# A minibinder against archaeal phosphomevalonate dehydratase

The starting design was an 84-residue helical minibinder that rested its first and third helices against phosphomevalonate dehydratase from Archaea.

Target sequence: MAGRIIHPGNCKGPILYTEVPLLIYGGIDVSTGIILEEGHPLQGECIQDKILVFPRAKGSTVGSYTLLQVKANHQAPMAIINEHCEPIIATGVIMARIPCIDEIDIKRLKHANQLEIKEGNIMYC

Starting binder: DDPLAVRFGLQLIREARKVVRALLARGGSLSPEERRRARRYLSKLERYERRFTRMERNGEDFSEDARESILDVMEAMHEFGRLI

Folding the sequences together gives this model.
């Protein structure tokens, strides 16, 4: 399947999947990559080296800086897949050089364990 | 190569202007020095916005200079977030 390429990149790895919007600013520990957002289905999971799949971010203008921080701390996800990537987050993934595709029906991925992203195509593996 | 980067960067700059304007309008938690810094930075954001508007209109690439400007905005918004 394919969508809108926010930032290009090829990768292959384990999925981390949710249908619940994810709080970026204040919701992720930038030093550990652990999701802190209280009550979130992925609370306690680490985003490092995962293909992170969620419908959209929630929160504020400063979420783009959070993505720079996780990248600088070597805790960034391998890639991000969204239904909609808001411009603030899109800027963040571009600046942090995190591969990102949006306009994806993410429910098609909910039973996947591994994905490959190659030239803008998302493939089960 | 990020063909949408100028467009998204421009939207970040516009949102940053809104945040700084709201911070200045709310008023009560800022020292005089913090208020002066925010006003000076608002002027800088206006210059960034004009430049990125021209870049988008002209179809210019997301240059290293543009990347540095966006990094400056991202760092500044992180700093201003501590003032609330």
């Amino acid at each position: 399947m394919a969508g809108r390429i926010i930032h290009p990149g090829n990768c292959k790895g384990p999925i981390l999947y949710t249908e619940v919007p994810l709080l970026i600013y204040g919701g992720i520990d930038v030093s550990t990559g652990i999701i802190l957002e209280e009550g979130h289905p992925l609370q306690g999971e680490c985003i490092q080296d995962k293909i992170l799949v969620f419908p959209r971010a929630k929160g504020s203008t400063v979420g783009s800086y959070t993505l720079l921080q996780v990248k600088a701390n070597h805790q960034a996800p391998m890639a991000i897949i969204n239904e909609h990537c808001e411009p603030i987050i899109a800027t963040g993934v571009i600046m942090a050089r995190i591969p990102c595709i949006d306009e994806i029906d993410i429910k098609r991925l909910k039973h996947a364990n591994q994905l490959e992203i190659k030239e803008g195509n998302i493939m089960y593996c | 190569d990020d063909p949408l980067a100028v467009r998204f960067g421009l939207q970040l700059i516009r949102e940053a202007r809104k945040v700084v304007r709201a911070l200045l309008a709310r008023g009560g938690s800022l020292s005089p020095e913090e208020r002066r810094r925010a006003r000076r930075y608002l002027s800088k954001l206006e210059r960034y916005e004009r430049r990125f508007t021209r870049m988008e209109r002209n179809g210019e690439d997301f240059s290293e200079d543009a990347r540095e400007s966006i990094l400056d905005v991202m760092e500044a918004m992180h700093e201003f977030g501590r003032l609330i």

On binder helix 1, F8 lay against target I6, P87 and A90, while L12 and E15 met target I88. Helix 3 covered target Y65, L68 and M95. Every structure and effect on binding described here came from computation, not experiment. Below, residues belong to the binder unless marked as the target's.

## D2→G, F8→Q, E15→L and H78→N

Relative to the starting design, these edits made the predicted interaction much weaker. The mutant could not be placed reliably on the target. It gave up the D2 side chain, which had hydrogen-bonded to target H7, and replaced the F8 ring with a polar amide beside a nonpolar patch. Either change could have contributed.

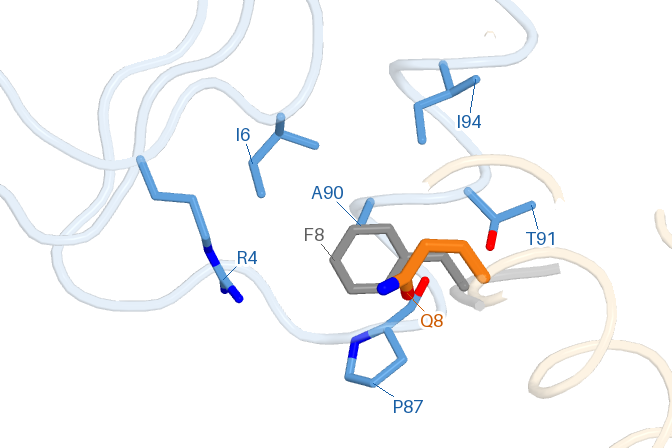
F8→Q near target I6, P87 and A90, with the old side chain gray, the new one orange and target residues blue. The close-ups each come from a single predicted structure, whose polar contacts are dashed; the text follows the consensus of the predictions, so the two can differ.

## F8→V and G9→K

Judged against the current lead, still the starting design, this mutant's modelled hold was far looser, and no dependable pose emerged. Valine probably could not span the surface that F8 had covered. G9 had just grazed target T91, so a long, charged lysine may have lacked room there.

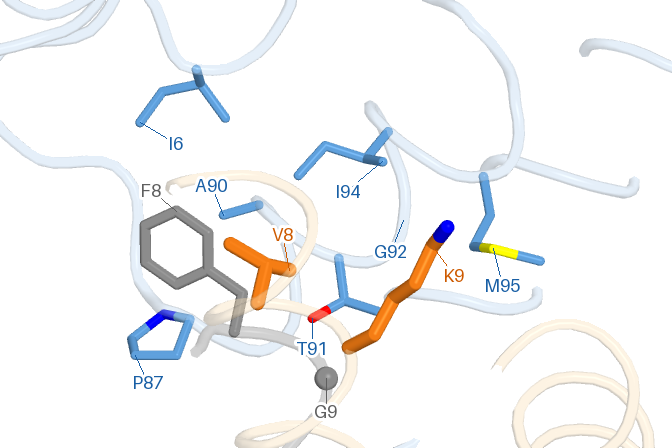
F8→V and G9→K, overlaid on the earlier pose, near target I6, P87, A90 and T91.

## F8→Y and Q11→E

The predicted effect of this pair on binding was negative. Y8 kept the old ring's contacts and added packing on target T91 and I94, and E11 stayed against target P87. Elsewhere, E15 reached target T61 while L4 left target R4. These contacts did not readily explain the decline.

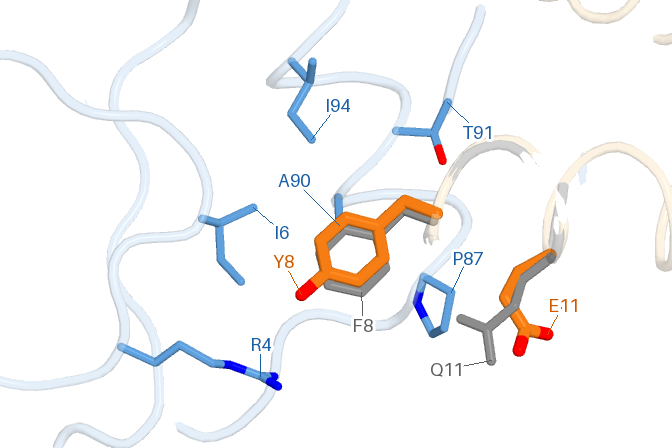
F8→Y and Q11→E with target I6, P87, T91 and I94.

## D1→W and L12→F

Compared with the current lead, this mutant was predicted to bind much more weakly. F12 extended the leucine's contact with target I88 to target T61 and T91. At the N-terminus, however, W1 found no stable partner where D1 had brushed target P8, and D2 came away from target I94. The cost may have arisen at that end, but the edits were not tested separately.

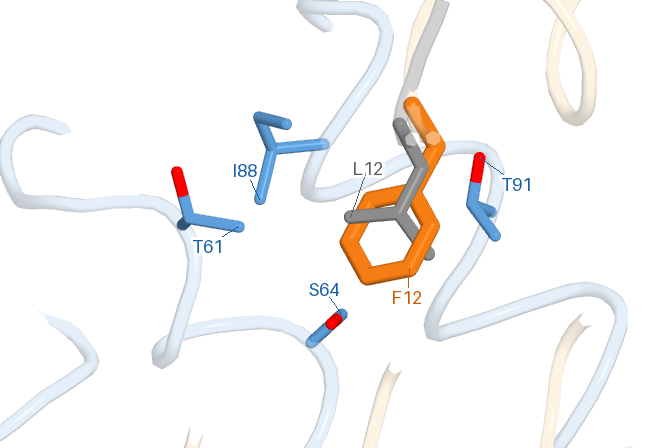
L12→F among target T61, S64, I88 and T91.

## D2→Q and R67→V

These edits greatly weakened the computed interaction relative to the current lead, and left the binder's position uncertain. Both original residues had made hydrogen bonds, D2 to target H7 and R67, on helix 3, to the backbone of target M95. Valine removed a positive charge near target R97, but its side chain cannot hydrogen-bond. Any relief from repulsion was apparently outweighed.

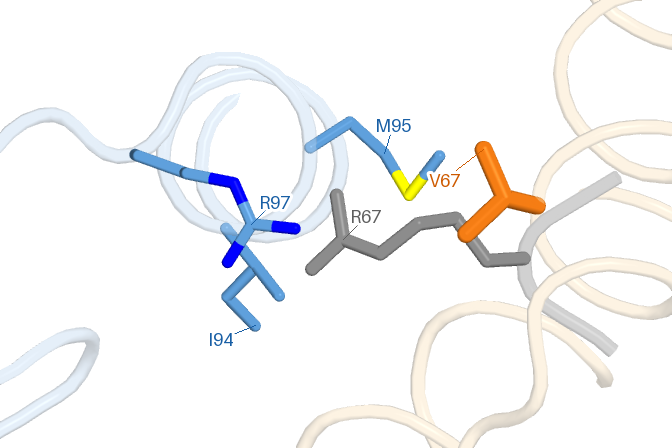
R67→V beside target I94, M95 and R97.

## A5→L, F62→Y, I70→F and M77→I

This mutant's predicted grip was far looser than the current lead's, with no trustworthy pose to inspect. A5 had sat against target I94, and both the loop residue F62 and I70 on helix 3 against target M95. Enlarging all three may have crowded an already snug region. M77 had only skimmed target V62.

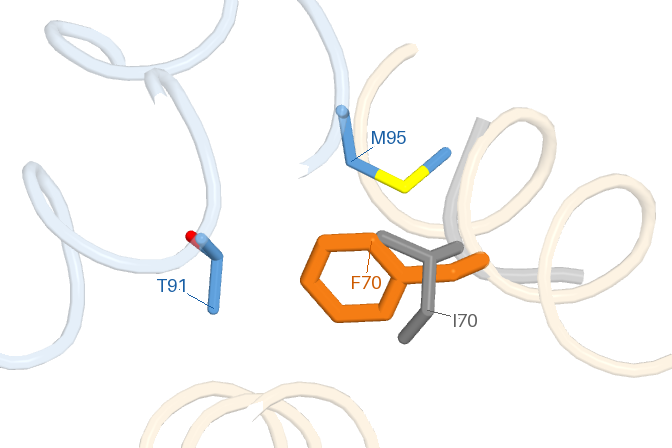
I70→F beside target T91 and M95.

## V19→E and G81→A

The effect of these edits on computed binding was positive, and the mutant became the current lead. V19 on helix 1 had scarcely reached target T61, whereas E19 packed against it and hydrogen-bonded to both its side chain and its backbone. A carboxylate suits such a site because it can accept bonds from a hydroxyl and a backbone NH. On helix 3, A81 met target Y25 where glycine had made no lasting contact, and L12 on helix 1 also gained target T61. Either edit, or both, could have supplied the benefit.

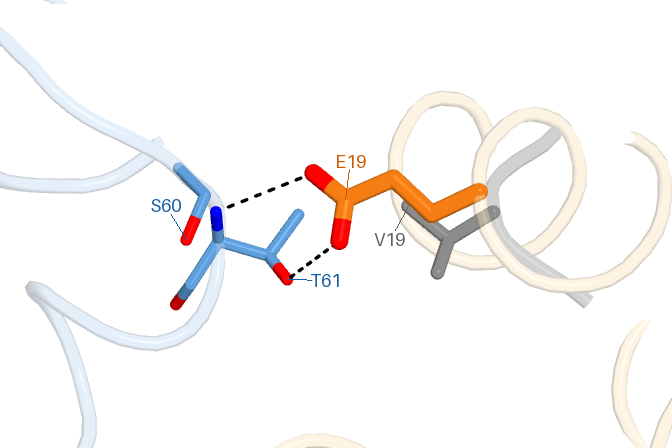
V19→E with target S60 and T61.

## A5→G, F8→Y, L12→K and M74→E

Set against the current lead, this mutant came out much weaker in predicted binding, and its placement was unresolved. L12 had lain on target T61, I88 and T91, and M74 on target S64, Y65, L68 and M95. Putting charges at both positions probably meant stripping them of water with little compensation. Glycine at position 5 may also have loosened helix 1.

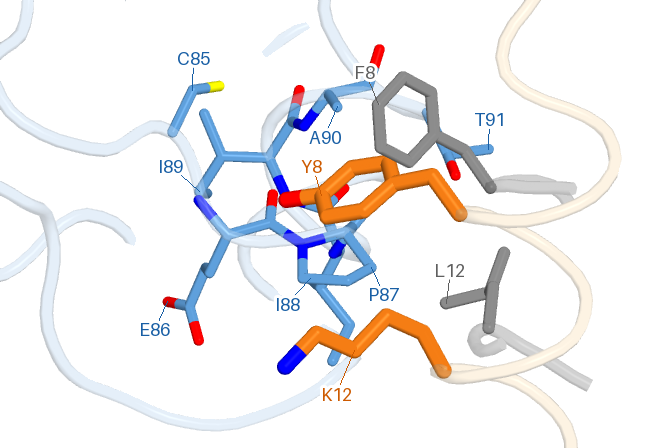
F8→Y and L12→K, overlaid on the earlier pose, near target P87, I88, A90 and T91.

## A5→V, F8→L, L71→V and E75→K

Relative to the current lead, these edits made the modelled interaction much weaker. V5 and K75 kept their predecessors' partners, and V71 settled against target L68 and M95. L8 held target P87 and A90 but lost target I6 and the backbone hydrogen bond to target T91. D2 also let go of target H7 and I94, and L12 of target T61, suggesting that helix 1 was less well seated.

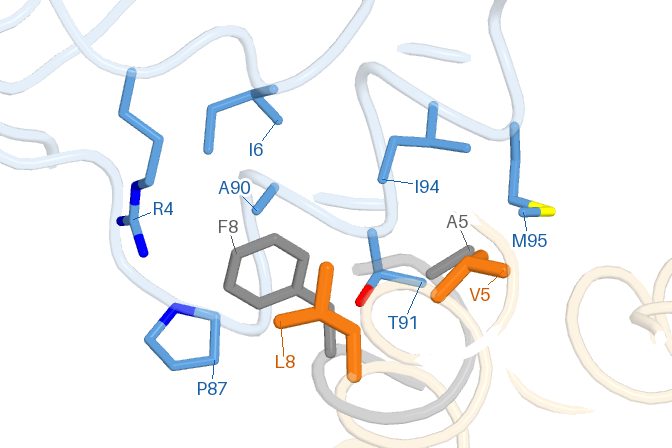
F8→L and A5→V with target I6, P87, A90 and I94.

## L12→F, E15→L, L23→A and H78→A

Judged against the current lead, this mutant's predicted hold was firmer, and all four edits were carried forward. F12 kept target T61 and T91 and exchanged target I88 for S64. L15 stayed on target T61 and moved from target I88 to P87, whose nonpolar ring plausibly suited leucine. A78 still touched target Y65, while A81 and I84 gained target V62, perhaps because the smaller residue let the end of helix 3 approach. Position 23 made no stable target contact before or after.

L12→F had also appeared in the much poorer mutant with D1→W, so the gain could be credited only to this combination.

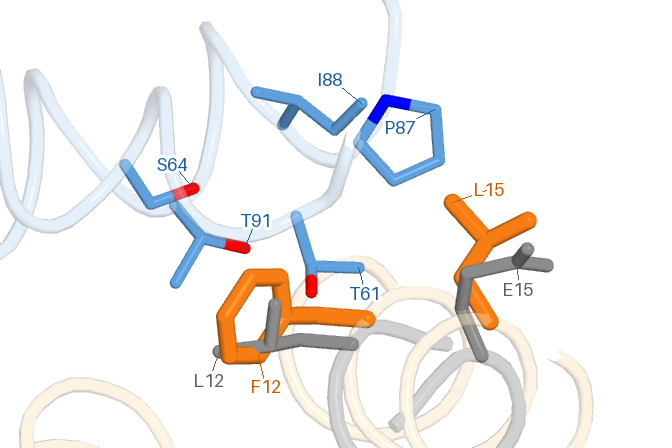
L12→F and E15→L among target T61, S64, P87, I88 and T91.

## F8→L and I84→L

This pair had a negative effect on predicted binding. L8 still lay against target I6 and A90 but lacked the backbone hydrogen bond to target T91, and the C-terminal L84 slipped off target V62. D2 lost target H7, and both D2 and A5 lost target I94. New contacts from F12, R67 and M74 did not compensate. D2 detached in both mutants with leucine at position 8, suggesting that the ring helped position the N-terminus.

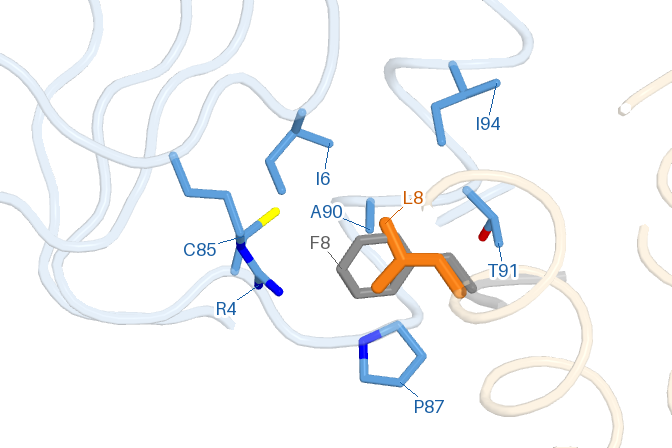
F8→L with target I6, A90, T91 and I94.

## F12→K, A16→Y, E75→D and A78→S

Next to the current lead, this mutant was computed to bind far more weakly, and no reliable complex was found. Lysine put a charge where F12 had covered target T61, S64 and T91, and tyrosine added bulk where A16 had lightly touched target T61. Either could have disturbed helix 1. The other edits altered residues that had rested on target Y65.

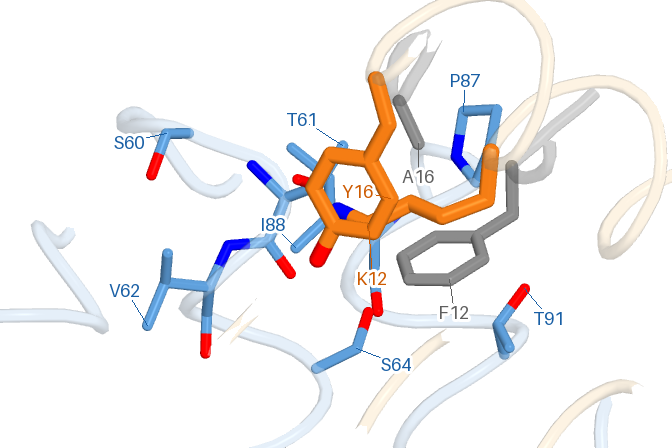
F12→K and A16→Y, overlaid on the earlier pose, near target T61, S64 and T91.

## F12→L and M74→Y

These edits left the predicted interaction much weaker than the current lead's. Y74 retained the methionine's partners and added a hydrogen bond to target S64, and binder E64 formed a salt bridge with target R97. However, L12 sat on target I88 and T91, away from target T61 and S64. E19 lost its hydrogen bonds to target T61 and its contact with target S60. That anchorage may have mattered more than the new polar contacts.

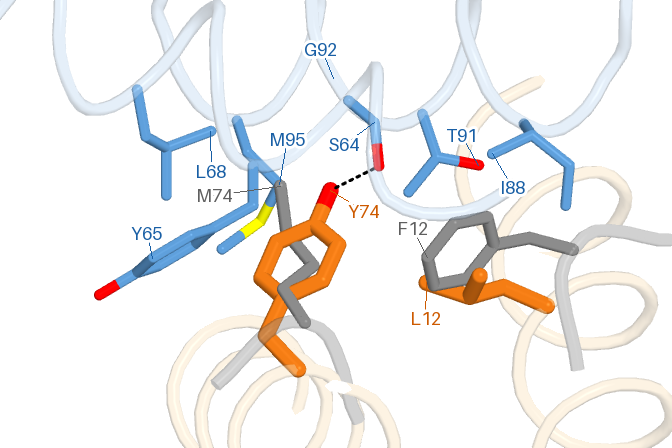
M74→Y and F12→L with target S64, Y65, I88, T91 and M95.

## A16→L, I70→D, E75→T and M77→G

Against the current lead, this mutant's expected hold was far looser, and its pose could not be established. Aspartate placed a charge where I70 had made hydrophobic contact with target M95, a likely mismatch. Threonine, replacing E75 beside target Y65, and glycine are both poorer helix formers than the residues they displaced, so helix 3 itself may have suffered.

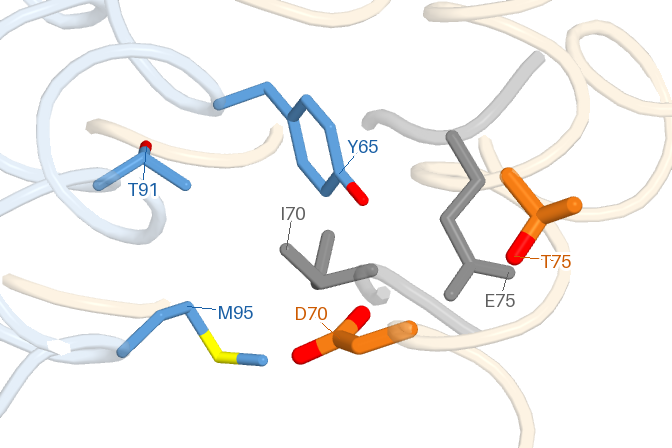
I70→D and E75→T, overlaid on the earlier pose, near target Y65, T91 and M95.

## D2→L, F12→W, L71→Y and A78→V

The modelled effect of these edits on binding was strongly negative. W12 kept the phenylalanine's packing and added hydrogen bonds to target S64 and the backbone of target T61. Y71 leaned on target L68, and V78 on target V62 and Y65. The clearest loss was at position 2, where leucine held neither target H7 nor I94. The contacts alone did not account for so large a drop.

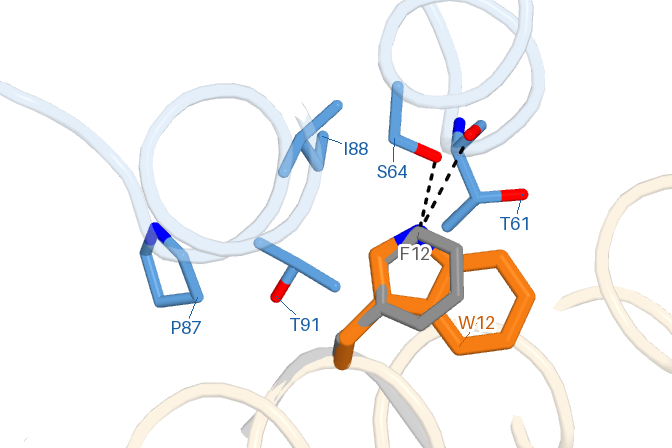
F12→W among target T61, S64 and T91.

## D2→G, L15→Y, A16→V and A78→L

Compared with the current lead, this mutant's predicted binding was much weaker. G2 and V16 made no lasting contact, although D1 took over the hydrogen bond to target H7. L78 remained on target Y65. Y15 exchanged target P87 for I88 and hydrogen-bonded to target T61, while E19 lost target S60 and its bond to the backbone of target T61. F12 also shifted from target S64 to I88. The tyrosine may have competed with its neighbours for the same small area.

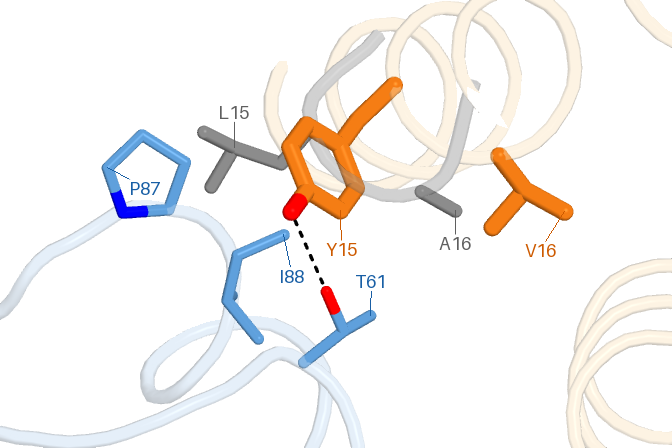
L15→Y and A16→V with target T61, P87 and I88.

## The final design and what the target favored

The best design overall carried L12→F, E15→L, V19→E, L23→A, H78→A and G81→A. It was predicted to bind better than the starting design, and its interface was modelled with confidence.

Final binder: DDPLAVRFGLQFIRLARKEVRAALARGGSLSPEERRRARRYLSKLERYERRFTRMERNGEDFSEDARESILDVMEAMAEFARLI

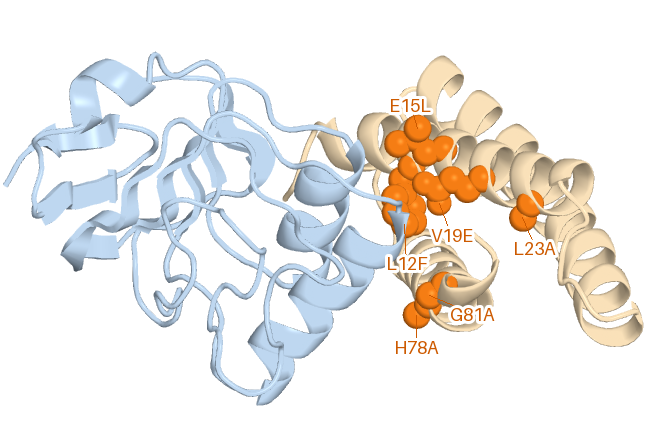
The whole final complex, with the target pale blue, the binder pale orange and side chains that differ from the start as orange spheres.

Every mutant combined edits, so preferences at single positions remained inferences. On helix 1, the predictions favored phenylalanine at position 8 against target I6 and A90, phenylalanine at 12 together with leucine at 15 around target T61, and glutamate at 19 hydrogen-bonding to that threonine. Just before the helix, they favored aspartate at 2, bonded to target H7.

Around target M95, the favored arrangement was hydrophobic F62, I70 and M74, with R67 bonding to the target backbone. Toward the C-terminus, small alanines at 78 and 81 fitted against target Y65 and Y25 respectively, and I84 met target V62.

The predictions argued against replacing D2 or F8, putting charges at 12, 70 or 74, and enlarging several residues around target I94 and M95 at once. Added contacts did not improve predicted binding in mutants where D2 or E19 lost their hydrogen bonds.